The target is SarZ, a bacterial transcriptional regulator of the helix-turn-helix type. The site is a helical stretch near its C-terminus, interrupted by a short loop, and the binder is a 68-residue miniprotein that meets it with two helices.

Target sequence: MDNNINNDNYEMLKLDNQLCFSLYVCSKEIIKKYKPLLDPLGLTYTSYITLLALWEEDNINVKDLGKKLYLDSGTLTPILKKLESQNFITRTRSAEDERSVNISLTKEGISLKEKAKNVYSELACSLFNNSDELSSGMELLNSLHKLMNSFNQNSV

Starting binder: SKEIARLERYGIFMKQLMKEVKEKGAEQARKAGKSKEAVEQIRKDYDDAFAKFYKYYLVELRELKRQQ

Modelled complex:
Amino acid sequence: MDNNINNDNYEMLKLDNQLCFSLYVCSKEIIKKYKPLLDPLGLTYTSYITLLALWEEDNINVKDLGKKLYLDSGTLTPILKKLESQNFITRTRSAEDERSVNISLTKEGISLKEKAKNVYSELACSLFNNSDELSSGMELLNSLHKLMNSFNQNSV
Amino acid sequence: SKEIARLERYGIFMKQLMKEVKEKGAEQARKAGKSKEAVEQIRKDYDDAFAKFYKYYLVELRELKRQQ
Repeated sequence: MDNNINNDNYEMLKLDNQLCFSLYVCSKEIIKKYKPLLDPLGLTYTSYITLLALWEEDNINVKDLGKKLYLDSGTLTPILKKLESQNFITRTRSAEDERSVNISLTKEGISLKEKAKNVYSELACSLFNNSDELSSGMELLNSLHKLMNSFNQNSV
Repeated sequence: SKEIARLERYGIFMKQLMKEVKEKGAEQARKAGKSKEAVEQIRKDYDDAFAKFYKYYLVELRELKRQQ
């Protein structure tokens, strides 16, 4: 028991108790672990997750792609321009709505999926030293998805 | 239904990831000169971790479907 006369407890202001800061640090450190795995593919983390979304659903407009990635079009456009310059995608204006831009994979973009198939398991081996750490990390993933879903429900 | 579908895909993902990381870990140990018994213990540790995860995952999935 603390014998100080001041019992004011500032636990809510301690850095170790900040959910957002913990997520911020984890995100940055995990992205650093991706770099050596993605560099040989010519990808950054943000271009990689964009391709992950396109590999699940090709031929999608920029607005709907942004919804999948939790990105607005202003953030997404530079990423798409880079992927287009690498010949992994094409961008086409919709004939029905000139403000709508459609994103399609090229053959090169489709073929890159096979080259990327082992990225996640290699990342997991880099992040987790044993089975207990892997299990804890994946339980965290499940919890994060539940939190992410609450953001979608509140945004509607 | 969206949450049920997500949880079902998560189960498939976990099964595949645990299998891949298990075999990478075992191969790394073998290349590092670990005994055959140590390599098999690594595989067992991953199998045990997956079995524990899968037990709780199935409970969570069943409860979510029941509440639908």

Residues numbered above 100 are the target's, and all others named here are the binder's. Every structure and every effect on binding is computed, and none has been tested by experiment.

Problem. Binder Glu20 hydrogen-bonds to target Ser121, while Lys24 lies against Ser121 and Cys125 and forms a salt bridge with Glu122. Does Glu20Thr with Lys24Asn help or harm binding?

Solution. Neither, really, in the prediction, so we keep the starting design. Thr20 still touches Ser121 and Asn24 touches Cys125, but the hydrogen bond and salt bridge are gone, which suggests that neither is essential.

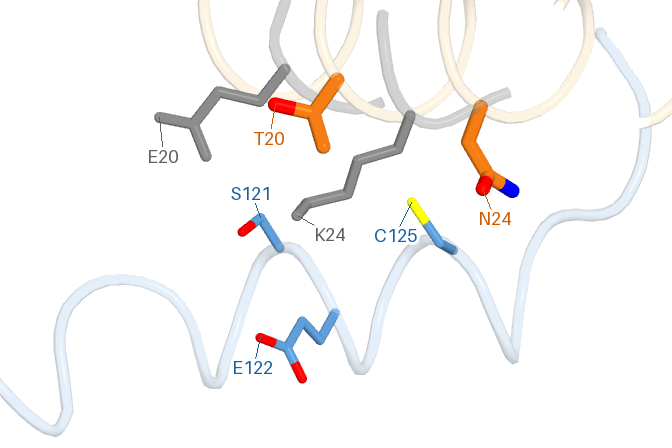
Glu20Thr and Lys24Asn beside target Ser121, Glu122 and Cys125, with old side chains gray, new ones orange and target residues blue. In every panel, a dashed line is a polar contact in that particular model; the text counts only contacts that most of the models share.

Problem. Met14 rests on target Met138, and Tyr46 covers Asn130, Ser131 and Leu134. What does Met14Leu with Tyr46Ser do to the interaction?

Solution. It is predicted to loosen it. No reliable complex emerges, so the new contacts are unknown. Serine may leave the tyrosine's patch bare, but either swap could be responsible.

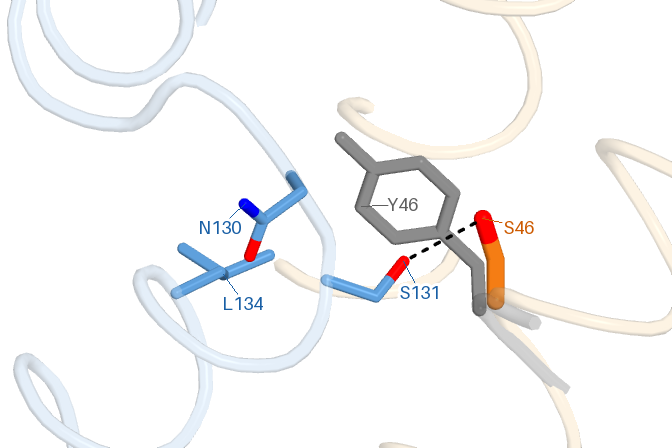
Tyr46Ser beside target Asn130, Ser131 and Leu134.

Problem. Now take Tyr46His alone, changing the ring over that same patch. Would this candidate bind better or worse than the starting design?

Solution. Worse, by prediction, and its placement is uncertain. Histidine is smaller and more polar than tyrosine, so it may be a poorer partner for the hydrophobic Leu134.

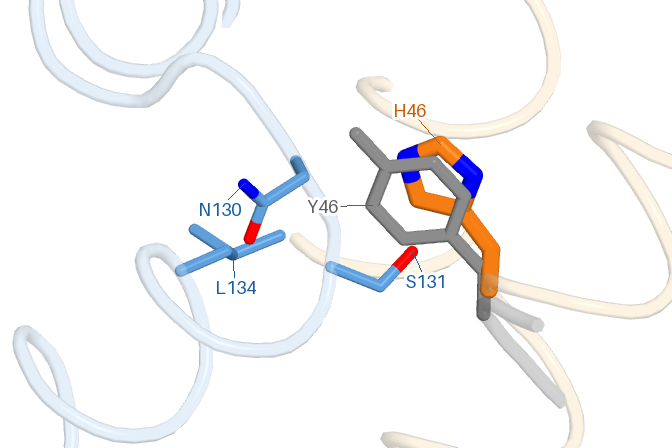
Tyr46His with target Asn130, Ser131 and Leu134.

Problem. Leu7 only grazes target Asn142, whereas Phe13 nestles among Tyr120, Met138 and Leu141. Is a candidate with Leu7Val and Phe13Asn going to bind worse?

Solution. Yes, worse binding is predicted, with no dependable arrangement to inspect. A small polar amide in a hydrophobic cluster is the likelier cause, though the two swaps are not separated.

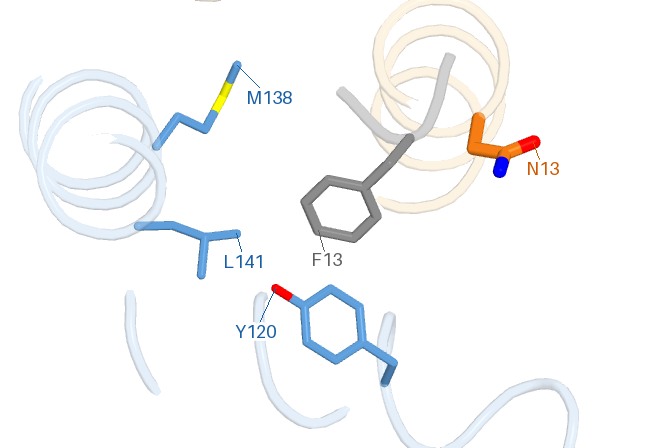
Phe13Asn among target Tyr120, Met138 and Leu141.

Problem. Ala49, on the binder's second helix, sits against target Ser131. Might Ala49Ile bind more poorly?

Solution. Yes, poorer binding is expected. The binder cannot be placed with confidence, but a plausible reading is that a gap suited to a methyl group cannot take a branched side chain.

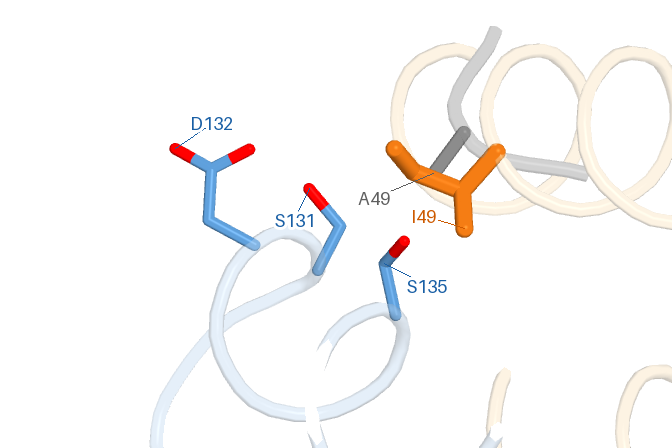
Ala49Ile near target Ser131, Asp132 and Ser135.

Problem. Return to Phe13, among target Tyr120, Met138 and Leu141, and to Glu20, bonded to Ser121. Does Phe13Tyr with Glu20Gln help or harm?

Solution. It harms predicted binding and leaves the geometry unresolved. Burying a hydroxyl among nonpolar neighbours may be costly, although Gln20 could share the blame.

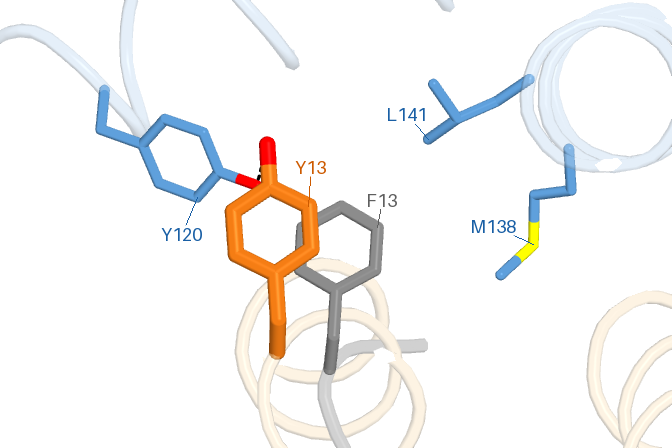
Phe13Tyr among target Tyr120, Met138 and Leu141.

Problem. Asp45 hydrogen-bonds to target Ser131 through its own backbone. What does Asp45His do to the interaction?

Solution. It loosens the modelled interaction, and no trustworthy structure results. Histidine has the same backbone, so the known contact does not explain the loss.

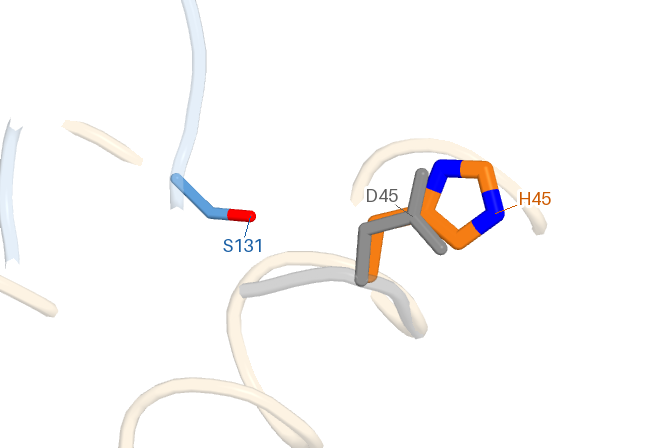
Asp45His beside target Ser131.

Problem. Tyr46Thr puts a short, branched side chain where the ring meets target Asn130, Ser131 and Leu134. Would it bind better or worse than the starting design?

Solution. Worse, as computed, with no clear docking position. Threonine offers a hydroxyl but little reach, which suggests that the ring is what matters.

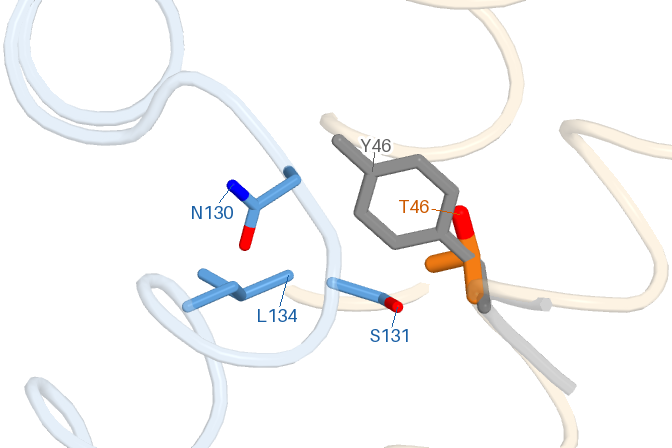
Tyr46Thr facing target Asn130, Ser131 and Leu134.

Problem. Phe53, on the second helix, makes no consistent contact with the target. Is Phe53Leu going to bind worse?

Solution. No, it is predicted to bind far better, and it becomes the best design so far. Leu53 settles against Met138 and Glu139, and Leu17 gains contact with Ala124. Leucine probably fits a space that the rigid, flat ring cannot use.

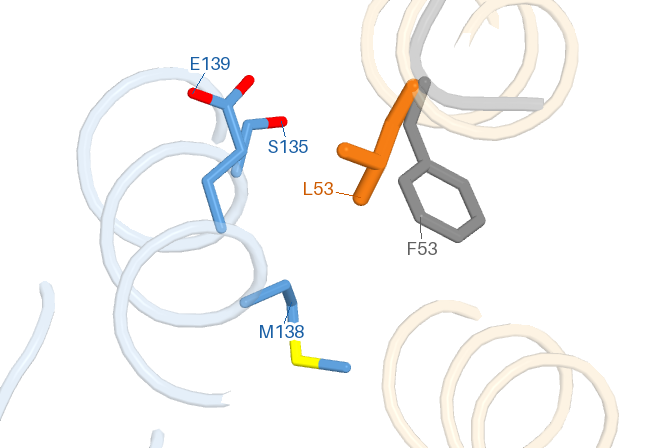
Phe53Leu beside target Ser135, Met138 and Glu139.

Problem. Arg6, early in the first helix, hydrogen-bonds to target Asn142 and leans on His145. Might adding Arg6Gln weaken binding?

Solution. No, similar binding is expected, and the swap is not kept. Gln6 still meets His145 and bonds to Asn149 instead, while Leu17 loses Met138. One hydrogen bond seems to stand in for another.

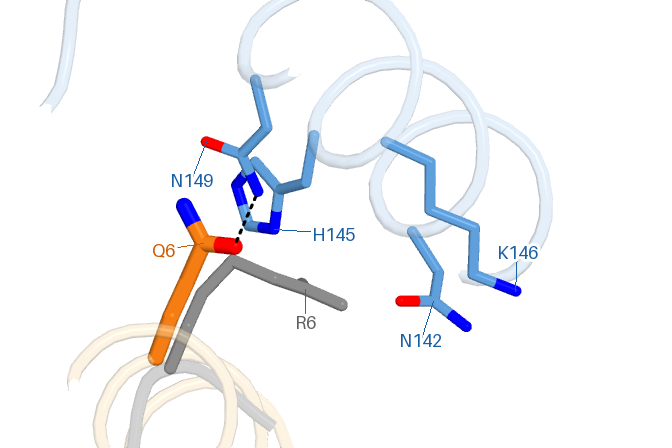
Arg6Gln near target Asn142, His145, Lys146 and Asn149.

Problem. Met18, on the first helix, touches target Leu134. Does Met18Phe help or harm?

Solution. It helps predicted binding, so Phe18 joins Leu53 in the best design so far. The ring keeps Leu134 and also reaches Ser135, probably covering more of the target helix with a less flexible side chain.

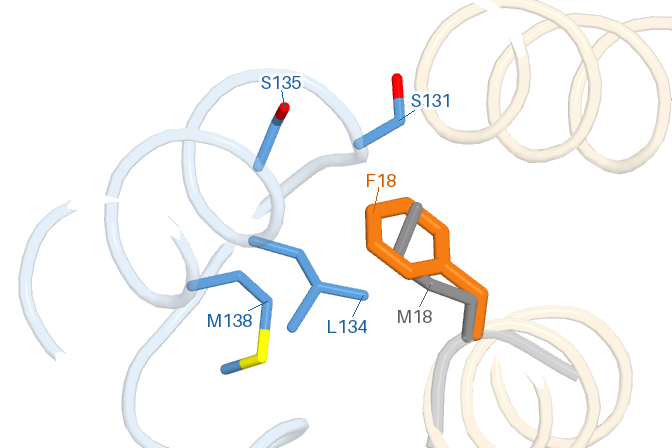
Met18Phe with target Ser131, Leu134, Ser135 and Met138.

Problem. One turn away, Met14 lies against target Met138. What does Met14Trp do to the interaction?

Solution. It is predicted to loosen it, so Met14 stays. Trp14 still touches Met138, but Tyr10 loses both its packing and its hydrogen bond there, bonding to His145 instead, and Leu17 leaves Ala124. The bulky indole appears to displace its neighbours.

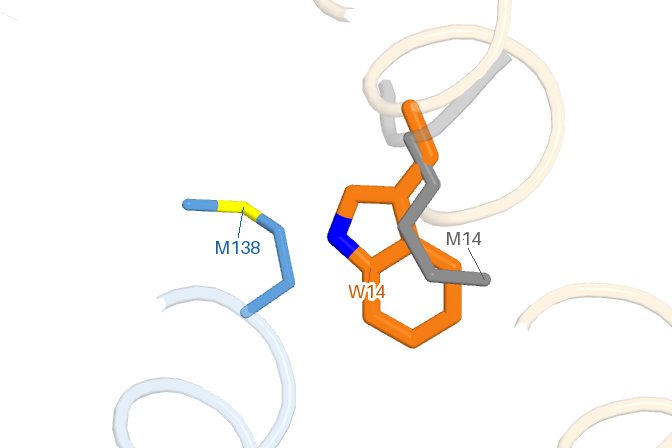
Met14Trp beside target Met138.

Problem. Arg6 engages target Asn142 and His145, while Gly25 has no lasting contact. Would Arg6Gln with Gly25Lys bind better or worse than the best design so far?

Solution. Far better, by prediction, and both swaps are carried forward. Lys25 lies along Cys125 and hydrogen-bonds to the backbones of Cys125 and Phe128. Gln6 keeps His145 and bonds to Asn149, which Glu3 releases, and nearby packing shifts. Since Arg6Gln alone changes little in an earlier candidate, the lysine probably supplies the gain, its long side chain bringing an amine to carbonyls where the target helix ends.

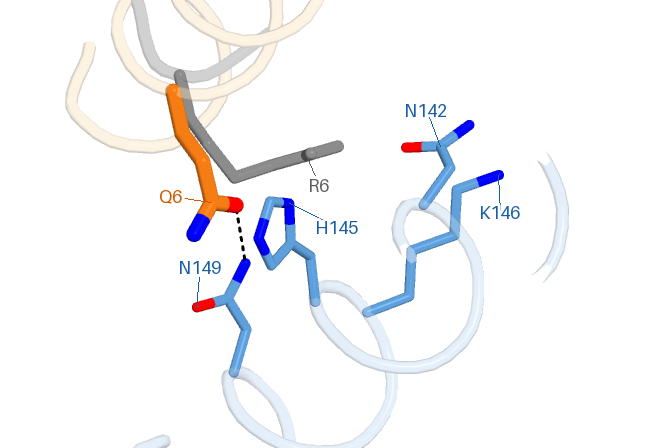
Arg6Gln alongside target Asn142, His145, Lys146 and Asn149.

Problem. Glu20 bonds to target Ser121, and Leu53 now touches Ser135, Met138 and Glu139. Is Glu20Gln with Leu53Phe going to bind worse?

Solution. Yes, far worse in the prediction. Gln20 preserves the Ser121 bond, but Phe53 fails to engage, and the hydrogen bonds from Gln6 and Tyr10 disappear. Given the earlier single swap at position 53, losing leucine is the likely cause.

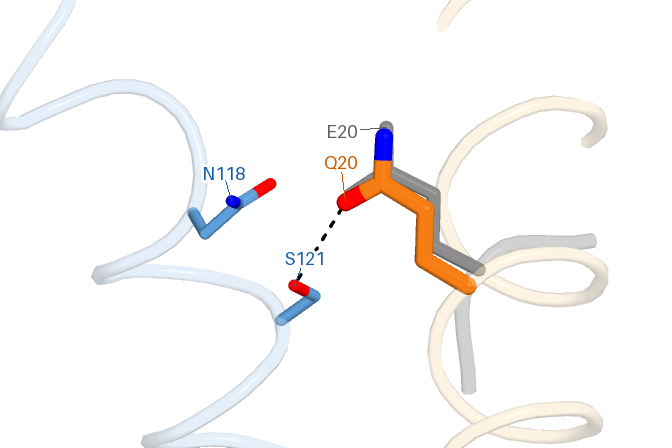
Glu20Gln near target Asn118 and Ser121.

Problem. Tyr46Phe removes only the hydroxyl from the ring over target Asn130, Ser131 and Leu134. Might this candidate bind more poorly?

Solution. No, binding is expected to be similar, and Tyr46 stays. Phe46 holds the same patch, though Val21 slips off Cys125. Set beside histidine and threonine, this suggests that the six-membered ring does the work.

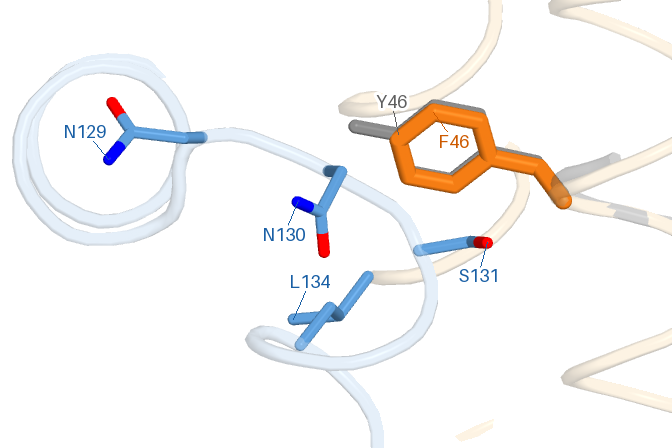
Tyr46Phe with target Asn129, Asn130, Ser131 and Leu134.

Problem. Gln6 touches target His145 and bonds to Asn149, while Lys24 spans Ser121, Glu122 and Cys125. Does Gln6Phe with Lys24Ala help or harm?

Solution. It harms computed binding. Phe6 keeps His145 but cannot make the hydrogen bond, and Ala24 gives up the salt bridge and only brushes Cys125. The earlier Asn24 candidate tolerates losing that bridge, so the missing Asn149 bond or the reduced packing may matter more.

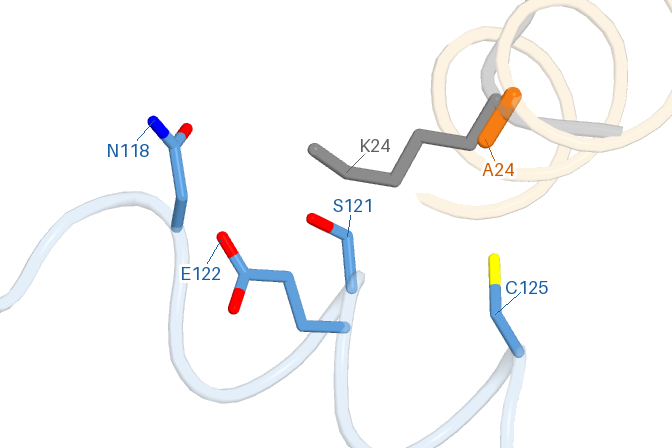
Lys24Ala near target Asn118, Ser121, Glu122 and Cys125.

Problem. Tyr10 bonds to the backbone of target Met138 and lies against Met138, Leu141 and Asn142, while Tyr46 covers Asn130, Ser131 and Leu134. What does Tyr10Phe with Tyr46Ile do to the interaction?

Solution. It loosens the predicted interaction. Phe10 keeps the packing and adds His145, but lacks the hydrogen bond. Ile46 scarcely reaches Ser131, and Asp45 loses its bond there. Either swap could account for the decline.

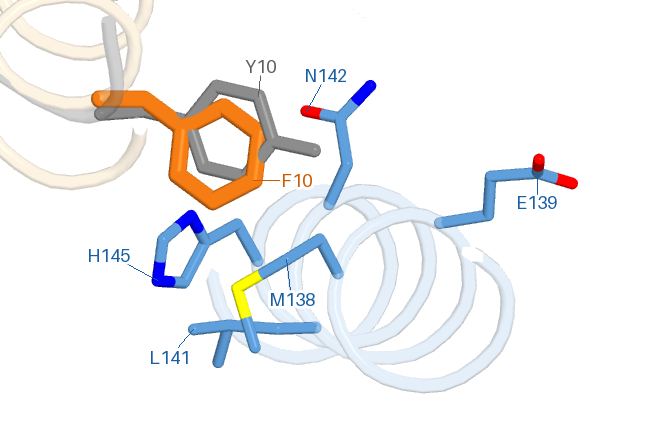
Tyr10Phe among target Met138, Glu139, Leu141, Asn142 and His145.

Problem. Tyr10 and Leu53 converge on target Met138 from different helices. Would Tyr10Lys with Leu53Val bind better or worse than the best design so far?

Solution. Far worse, as modelled. Lys10 only bonds to Asn142, and the shorter Val53 reaches only Ser135. Met14 also loses Met138, and Gln6 disengages. Although Leu17 and Phe18 pick up Met138, the packing around it is probably disrupted, and we cannot divide the blame between the swaps.

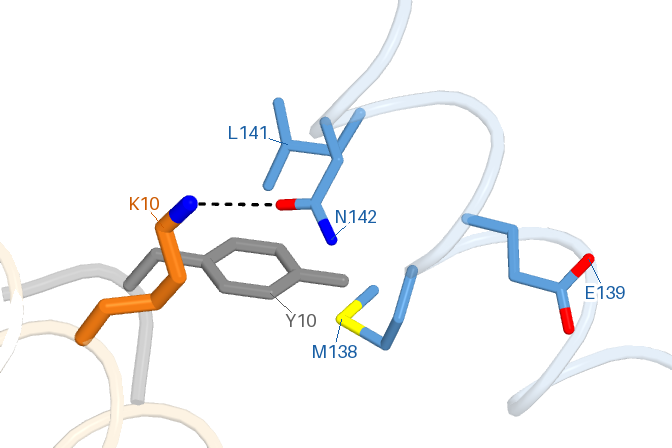
Tyr10Lys beside target Met138, Glu139, Leu141 and Asn142.

The best design overall carries Arg6Gln, Met18Phe, Gly25Lys and Phe53Leu, and it is predicted to bind far better than the start.

Final binder: SKEIAQLERYGIFMKQLFKEVKEKKAEQARKAGKSKEAVEQIRKDYDDAFAKLYKYYLVELRELKRQQ

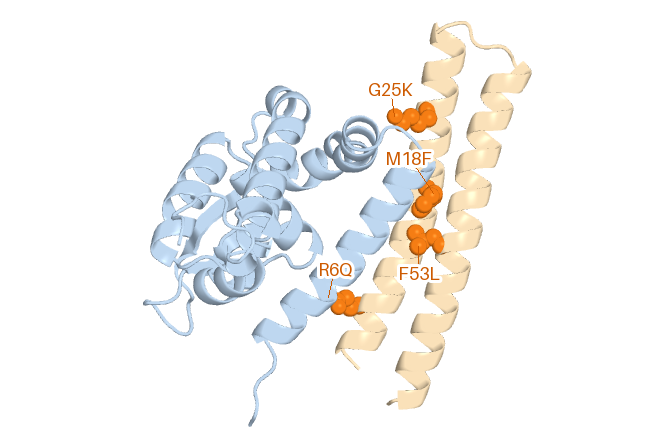
The final complex, with the target pale blue, the binder pale orange and side chains that differ from the start as orange spheres.

What, then, does SarZ want from a binder? The predictions favor a closely fitted hydrophobic face over target Tyr120, Leu134, Met138 and Leu141. The clearest preferences are leucine at binder position 53, phenylalanine at 18, and tyrosine or phenylalanine at 46. Paired swaps also support keeping Phe13 and Tyr10, and Leu17 and Val21 complete the modelled face.

Around that core, the predictions favor a lysine at 25 that reaches the target's backbone, and perhaps a hydrogen-bonding side chain at 6, while positions 20 and 24 tolerate smaller polar residues. They argue against extra bulk at 14 and 49, phenylalanine at 53, histidine at 45, and any side chain at 46 that gives up the six-membered ring.